Designing a nanobody against an ATP synthase epsilon subunit

The starting design is a 125-residue nanobody that sits with all three CDR loops against the strands and loops of its target, the F-type H+-transporting ATPase subunit epsilon from Peptostreptococcus. All structures and binding effects here come from computation rather than experiment.

Target sequence: MFKLKVVTPHKTFYDEIAEMVIFKTIVGDRAILRGHVPIVTGIKEGKLKIKKDGKFMYAEIGNGFVTVDPNSETVIVTERAEWGAEE

Starting nanobody: QVQLVESGGGSVQAGGSLRLSCAASGKLRNFYAVGWFRQAPGKEREGVAALQVFLGKTYYADSVKGRFTVSLDNAKNTVYLQMNSLKPEDTALYYCAADRTGTSGLLEAERYDYWGQGTQVTVSA

A model of the two together, with the target as the first chain:
């Protein structure tokens, strides 16, 4: 598990522990888990999937970027975020 | 855009039961959480019960635990609050609320983006 924060210009959308987060990039989907190497990369608008307590939660997010630090702390900065259904 | 409409309120004697309903114009599965709040005269609005839609977890205020049950019917797109063993202190205006963007605790009013107009519950001794 790792710390995940998702922020928009208006508020912090998510600030809790996660088991996995999946977001879209220009070259496909990417997943972050504990132990992922540090990166900074762009996020393409679309579905965000957050795994917690063995289940996925779904959100629609805008364009943005993600940073992962050496402690696996992950920050997604995005133009917008709203919770939503899987599809 | 999203409308929440409560129903099922009314007057009942202590020890009785009522079931509140909250119908949504949008799909409830699009929300992170749905909650019930109440406000009695001269008091601040307080969280009563909430359901986290993704994980299926329910949360209750200590004052109603064991007496109230929150549930979701996806087919009817409706959230229910079953209130049993009602007491005069449960008398209040009851609100349904839903959240797409909040980060506060599930029984905290500032989490919720969408609110109904409320339905009155009156419990006589």
């Amino acid at each position: 598990m790792f710390k995940l924060k998702v922020v928009t210009p208006h508020k912090t959308f998510y600030d809790e522990i996660a088991e996995m987060v999946i977001f879209k990039t220009i070259v496909g989907d990417r997943a972050i888990l504990r132990g992922h190497v540090p990166i900074v990369t762009g996020i393409k608008e679309g579905k965000l999937k957050i795994k917690k307590d063995g289940k996925f939660m779904y959100a629609e997010i805008g364009n943005g970027f993600v940073t992962v630090d050496p402690n696996s702390e992950t920050v997604i900065v995005t133009e917008r975020a709203e919770w939503g259904a899987e599809e | 855009q999203v409308q929440l409409v409560e129903s099922g309120g009314g007057s009942v004697q202590a020890g009785g039961s009522l079931r509140l309903s909250c119908a949504a114009s949008g799909k409830l599965r699009n929300f992170y959480a749905v909650g019930w709040f109440r406000q009695a005269p001269g008091k601040e609005r307080e969280g009563v019960a909430a359901l986290q839609v993704f994980l299926g977890k329910t949360y209750y205020a200590d004052s109603v635990k064991g007496r109230f049950t929150v549930s979701l019917d996806n087919a009817k797109n409706t959230v229910y609050l079953q209130m049993n063993s009602l007491k005069p202190e449960d008398t209040a205006l009851y609100y349904c609320a839903a959240d797409r963007t909040g980060t506060s605790g599930l029984l905290e009013a500032e989490r919720y983006d969408y609110w109904g107009q409320g339905t009155q519950v009156t419990v006589s001794a």

Numbering runs sequentially along each chain, without an antibody scheme. In CDR1, Asn30 hydrogen-bonds to the backbone of target Ala85, and Tyr32 rests on target Trp83. In CDR2, Phe54 lies against target Met57, Tyr58 and Trp83, Leu55 leans on target Lys55, and Lys57 forms a salt bridge with target Asp53. In CDR3, Arg100 pairs with target Glu82 and bonds to the backbone of target Trp83, Thr101 engages target Lys11 and Glu82, and Thr103 touches target Phe13. Every change is made in the nanobody, and each mutant is built on and compared with the current lead, initially this design.

What does Asn30→Asp do in CDR1? The mutant is predicted to bind more weakly. Asn30 hydrogen-bonds to the backbone of target Ala85, whereas the mutant has no reliable placement from which to read contacts. Aspartate has the same shape but cannot donate a side-chain hydrogen bond, and its charge may be unwelcome near the target's acidic tail.

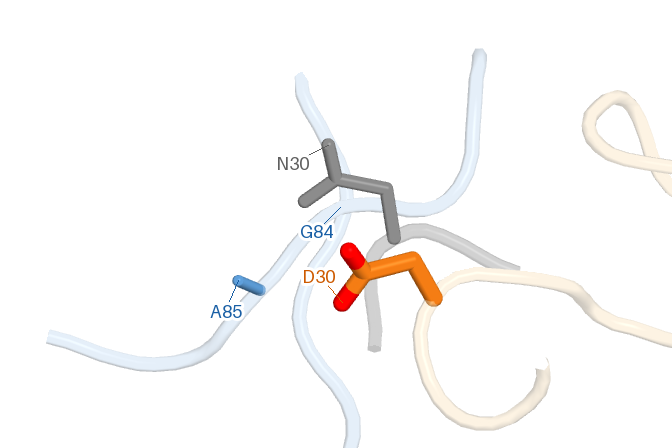
Asn30→Asp beside target Gly84 and Ala85, with the old side chain gray, the new one orange and target residues blue. Throughout, dashed lines are the polar contacts of just the one model drawn; only those that persist from model to model count as bonds in the text.

How does Thr101→Gln + Thr103→Ser fare in CDR3? The pair is predicted to be about neutral, and the lead stays. Gln101 keeps the backbone hydrogen bond to target Lys11 but loses threonine's other bond to that lysine and its packing on target Glu82. Ser103 leaves target Phe13 and only grazes target Thr12. The lost contacts may matter little in this pose, although the two changes could offset each other.

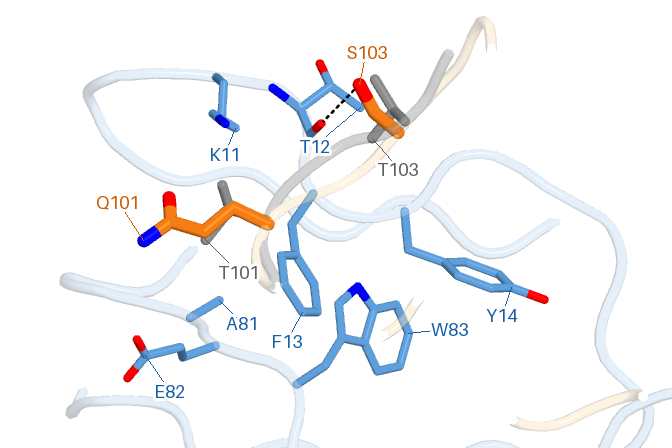
Thr101→Gln + Thr103→Ser with target Lys11 to Tyr14 and Ala81 to Trp83.

What follows from Gly102→Ser in the same loop? Predicted binding is weaker. Gly102 only brushes target Lys11 and Trp83, and the serine mutant cannot be positioned with confidence. Glycine allows close approaches and backbone angles that other residues resist, so even a small side chain may disturb the loop.

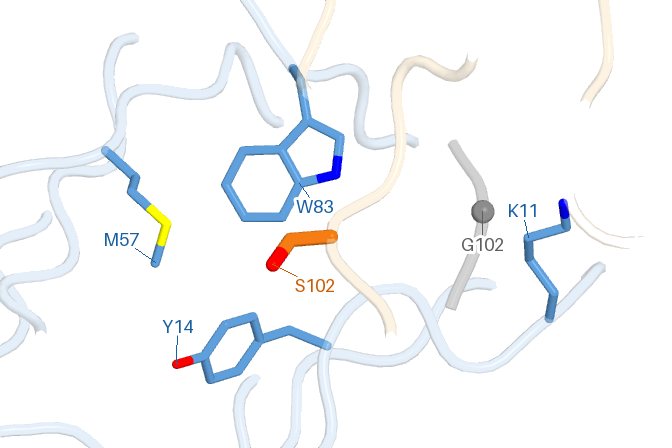
Gly102→Ser laid onto the earlier design's pose, near target Lys11, Tyr14, Met57 and Trp83.

What about Leu55→Phe in CDR2? The mutant is less likely to bind, by the model. Leu55 lies against target Lys55, whose long hydrocarbon stem can suit an aliphatic partner. Phenylalanine is also hydrophobic, but its broad, rigid ring may fit less well. The mutant's pose is too uncertain to confirm this.

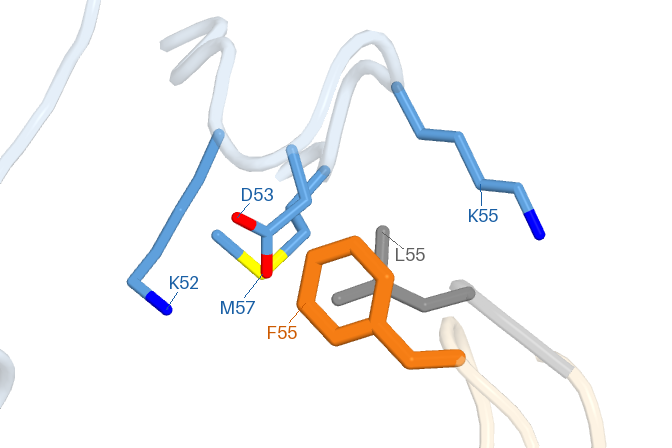
Leu55→Phe among target Lys52, Asp53, Lys55 and Met57.

How does Gly102→Tyr compare with the lead? It is predicted to be deleterious. The light contact with target Lys11 and Trp83 gives way to an unsettled pose. With both a small and a large side chain faring poorly, the position probably needs glycine's compactness or flexibility.

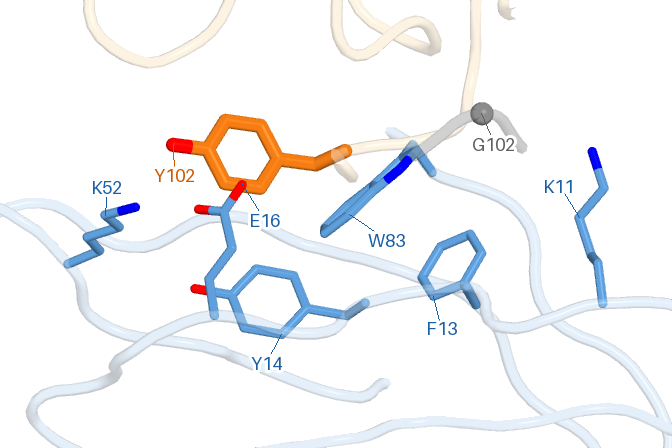
Gly102→Tyr laid onto the earlier design's pose, with target Lys11, Phe13, Tyr14, Glu16, Lys52 and Trp83.

What is the effect of Arg29→Thr + Arg100→Tyr, in CDR1 and CDR3? This mutant is predicted to bind more weakly. Arg29 skims target Gly84, Ala85 and Glu87, while Arg100 forms a salt bridge with target Glu82 and bonds to the backbone of target Trp83. No dependable arrangement emerges once both are replaced. Tyrosine cannot form that salt bridge, but the loss cannot be assigned to either change alone.

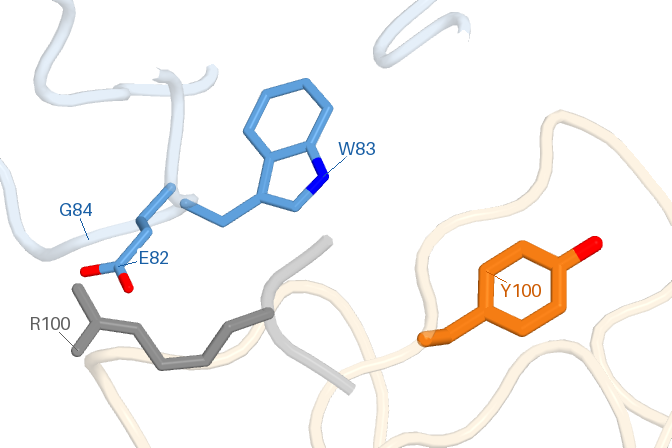
Arg100→Tyr laid onto the earlier design's pose, beside target Glu82, Trp83 and Gly84.

What does Arg29→Asn do by itself? Predicted binding weakens, and the mutant's placement is uncertain. Arginine's faint contacts with target Gly84, Ala85 and Glu87 hardly explain this. One possibility is that its positive charge attracts the target's acidic tail without a fixed salt bridge, which neutral asparagine cannot do.

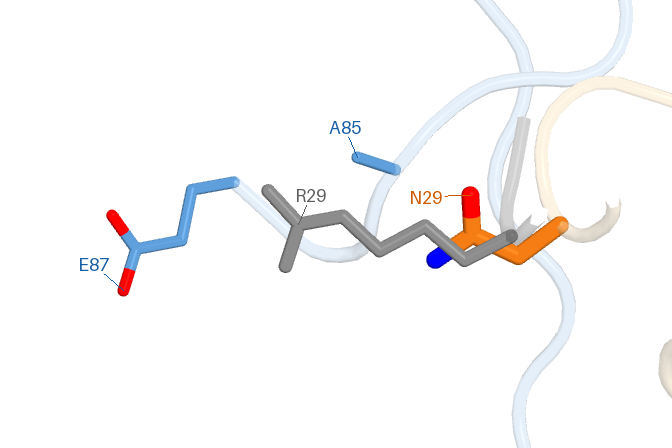
Arg29→Asn near target Ala85 and Glu87.

How does Arg29→Gly + Thr101→Trp turn out? By the model, it is less likely to bind. Glycine removes the charge near the target's tail, and tryptophan puts a bulky ring where threonine meets target Lys11 and Glu82. Either could account for the poorly defined pose. Every mutant so far that lacks Arg29 has fallen behind, though only the asparagine tests that position alone.

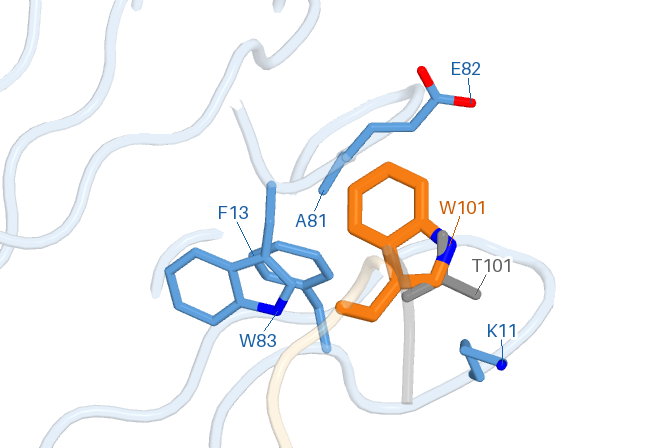
Thr101→Trp laid onto the earlier design's pose, with target Lys11, Phe13, Ala81, Glu82 and Trp83.

What happens with the charge reversal Arg100→Glu? The mutant is predicted to bind more tightly and becomes the current lead. Where arginine paired with target Glu82, glutamate pairs with target Lys11, while its backbone still bonds to target Trp83.

The pose shifts as well. Gly102 now makes backbone-to-backbone hydrogen bonds with target Phe13 and Asp15, and Leu55 reaches target Asp53. In exchange, Asn30 loses its bond to target Ala85, Phe54 leaves target Tyr58, and the salt bridge from Lys57 to target Asp53 breaks. The new charge pair plausibly draws CDR3 alongside the target strand, where backbone pairing outweighs these losses.

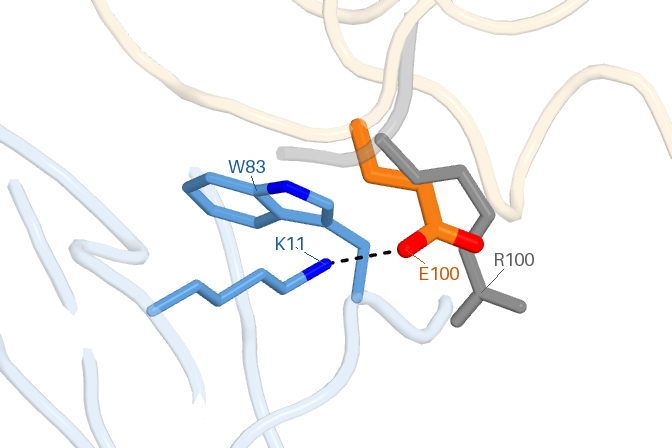
Arg100→Glu with target Lys11 and Trp83, the old binder laid onto the new pose.

With Glu100 in place, what does Tyr32→Ser do in CDR1? Predicted binding is much weaker. In the current lead, Tyr32 nestles against target Tyr14, Met57 and Trp83, an aromatic and hydrophobic patch. Serine keeps a hydroxyl but has no ring to cover that surface, which probably explains why the mutant finds no convincing pose.

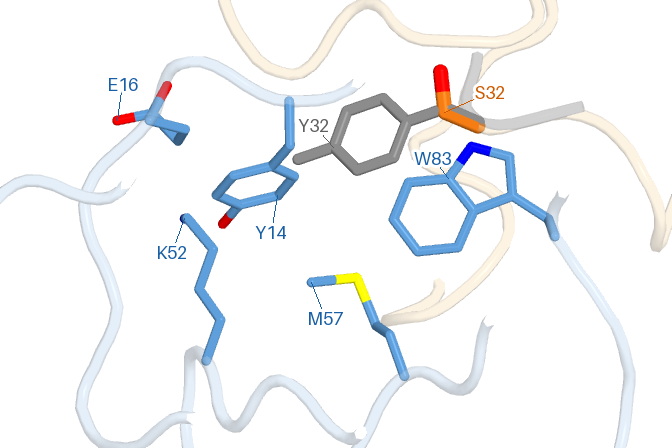
Tyr32→Ser laid onto the earlier design's pose, with target Tyr14, Glu16, Lys52, Met57 and Trp83.

And Tyr32→His? It too is predicted to be strongly deleterious, with no trustworthy placement. Histidine offers a ring, but a smaller and more polar one. Together with serine, it suggests that target Tyr14, Met57 and Trp83 call for a large, mostly nonpolar face.

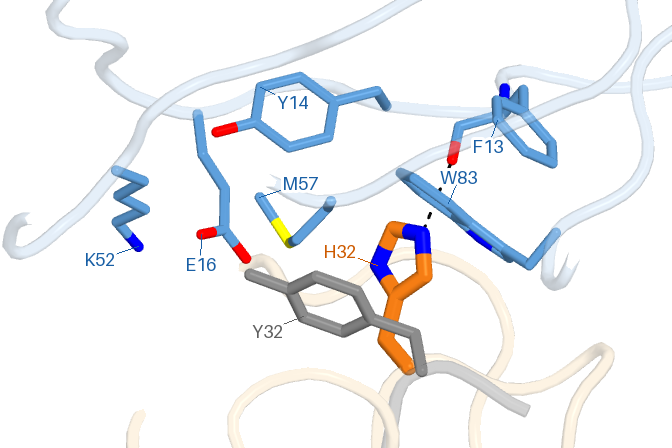
Tyr32→His with target Phe13, Tyr14, Glu16, Lys52, Met57 and Trp83.

How does Asn30→Asp behave in the current lead? It is predicted to bind far more weakly. Asn30 now makes only glancing contact with target Trp83, so a lost hydrogen bond cannot be the whole story, and the mutant's pose is again unresolved. Repulsion from acidic target residues such as nearby Glu82 would fit both tests of this change.

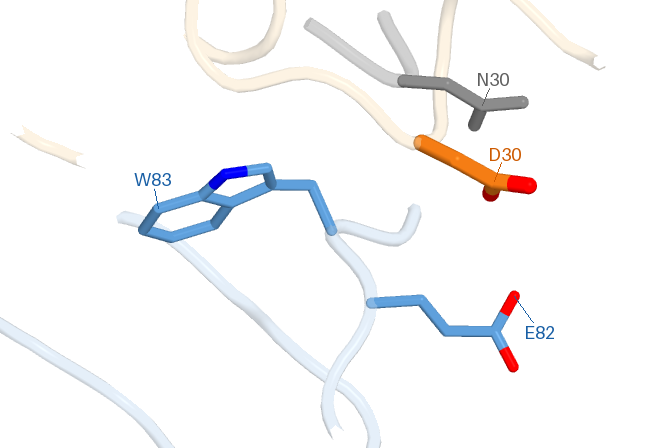
Asn30→Asp beside target Glu82 and Trp83.

What comes of Ser104→Asn in CDR3? The change is predicted to be deleterious. Ser104 bonds through its backbone to target Glu16, and asparagine keeps that bond while adding another to the same residue. The contacts therefore do not explain the result. In general, an extra hydrogen bond need not repay the cost of displacing water and fixing a side chain.

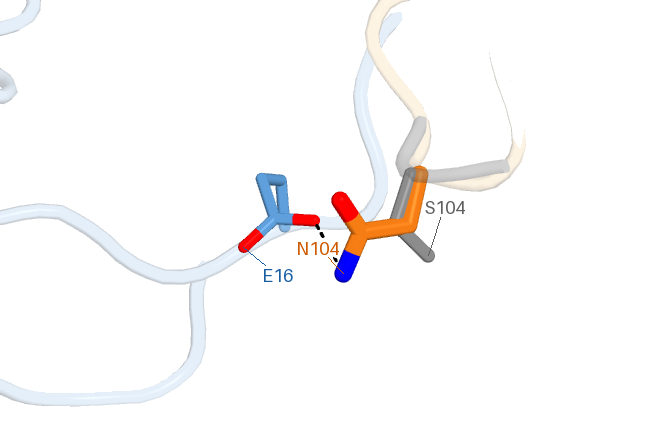
Ser104→Asn next to target Glu16.

What does Phe54→Gln do in CDR2? Predicted binding is much stronger, and this mutant takes over as the current lead. Phenylalanine rested on target Met57 and Trp83. Glutamine keeps the Met57 contact and hydrogen-bonds to the backbone of target Tyr58 and Gly84. Its amide, which can both donate and accept, apparently satisfies backbone groups that a phenyl ring cannot. Elsewhere, Asn30 gains a bond to the backbone of target Trp83, and Lys57 recovers its salt bridge with target Asp53 as Leu55 loses touch with that aspartate.

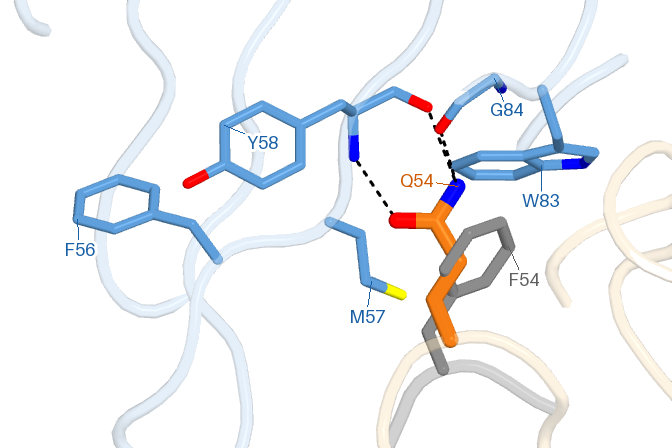
Phe54→Gln among target Phe56, Met57, Tyr58, Trp83 and Gly84.

With Glu100 and Gln54 carried forward, how does Thr101→Ser fare? The mutant is less likely to bind, by the model. Thr101 now hydrogen-bonds to the backbone of target Thr12, whereas serine merely brushes target Thr12 and Phe13. Thr103 also slips off target Asp15. Threonine's methyl group may hold the hydroxyl in position in this pose, although glutamine was tolerated alongside another change in the starting one.

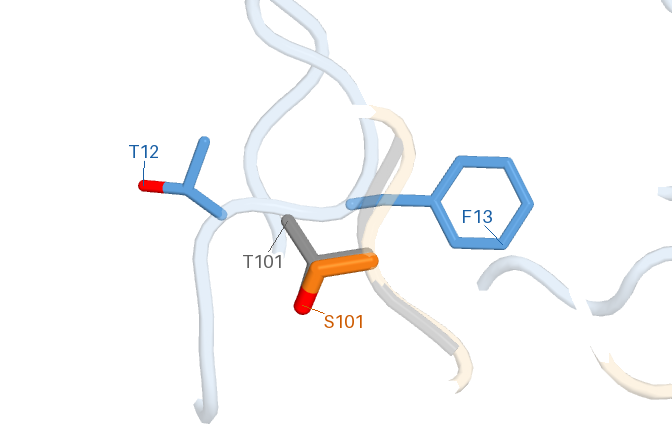
Thr101→Ser beside target Thr12 and Phe13.

What is the result of Leu55→Glu? The mutant is predicted to bind more weakly. Leu55 fits against target Lys52, Lys55 and Met57. Glutamate gains a salt bridge with target Lys52 and a backbone bond to target Lys55, but it leaves Met57 and sits close to the like charge of target Asp53. Gln54 also moves onto target Trp83 and loses its bonds to target Tyr58 and Gly84. These costs seem to exceed the gains, and with the phenylalanine result they point to a moderately sized aliphatic residue here.

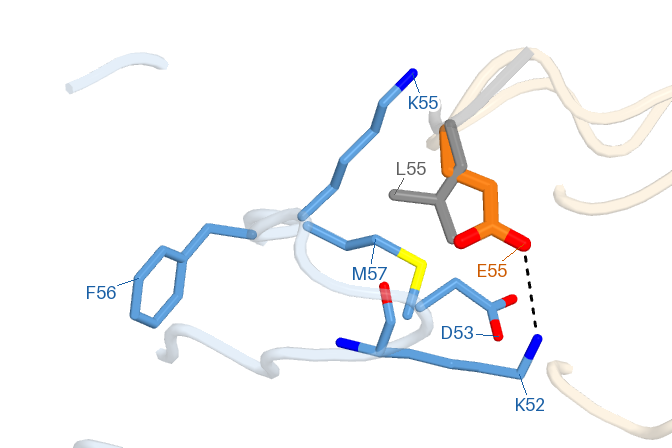
Leu55→Glu with target Lys52, Asp53, Lys55, Phe56 and Met57.

What about Asp99→Val + Ala109→Val in CDR3? The pair is predicted to be beneficial and becomes the current lead. Neither position makes lasting contact with the target, before or after. Thr101 gains packing against target Thr12, while Asn30 loses its bond to target Trp83 and Thr103 leaves target Asp15. These shifts do not clearly explain the gain. Branched valines may help shape the loop, but neither change can be credited separately.

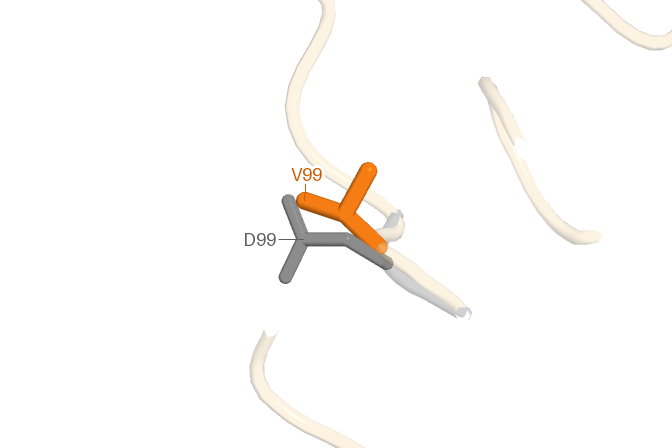
Asp99→Val, with no target residue close enough to be drawn.

The best design overall carries Phe54→Gln + Asp99→Val + Arg100→Glu + Ala109→Val. It is predicted to bind far more tightly than the starting nanobody, and its interface is modelled with confidence.

Final nanobody: QVQLVESGGGSVQAGGSLRLSCAASGKLRNFYAVGWFRQAPGKEREGVAALQVQLGKTYYADSVKGRFTVSLDNAKNTVYLQMNSLKPEDTALYYCAAVETGTSGLLEVERYDYWGQGTQVTVSA

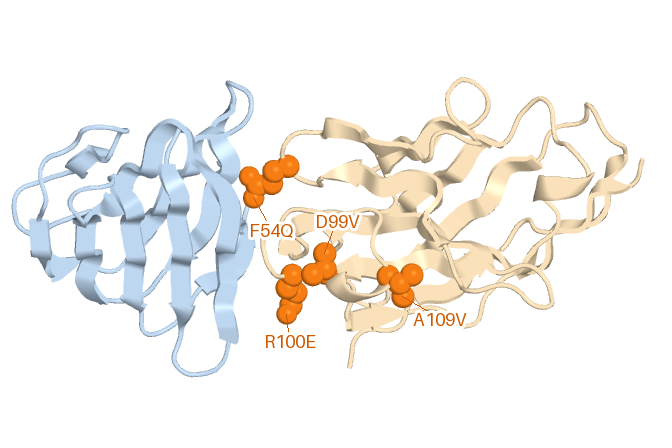
The whole final complex, with the target pale blue, the binder pale orange and the side chains that differ from the start as orange spheres.

For this target, the predictions favor a binder that combines hydrophobic packing with bonds to the target's backbone. Position 32 needs a large aromatic such as tyrosine over target Met57 and Trp83. Position 54 does well with glutamine, which reaches the backbone of target Tyr58 and Gly84. Leucine at 55 suits target Lys52, Lys55 and Met57, while lysine at 57 pairs with target Asp53. In CDR3, the favored run is glutamate at 100 for target Lys11, threonine at 101 for target Thr12, and glycine at 102 for backbone pairing with target Phe13 and Asp15, with valines together at 99 and 109.

The predictions argue against aspartate at 30, small or polar replacements at 32, phenylalanine or glutamate at 55, serine at 101 and asparagine at 104. On evidence from the starting pose, they also discourage removing Arg29 or adding a side chain at 102. A new salt bridge or hydrogen bond is favored only when the rest of the interface accommodates it.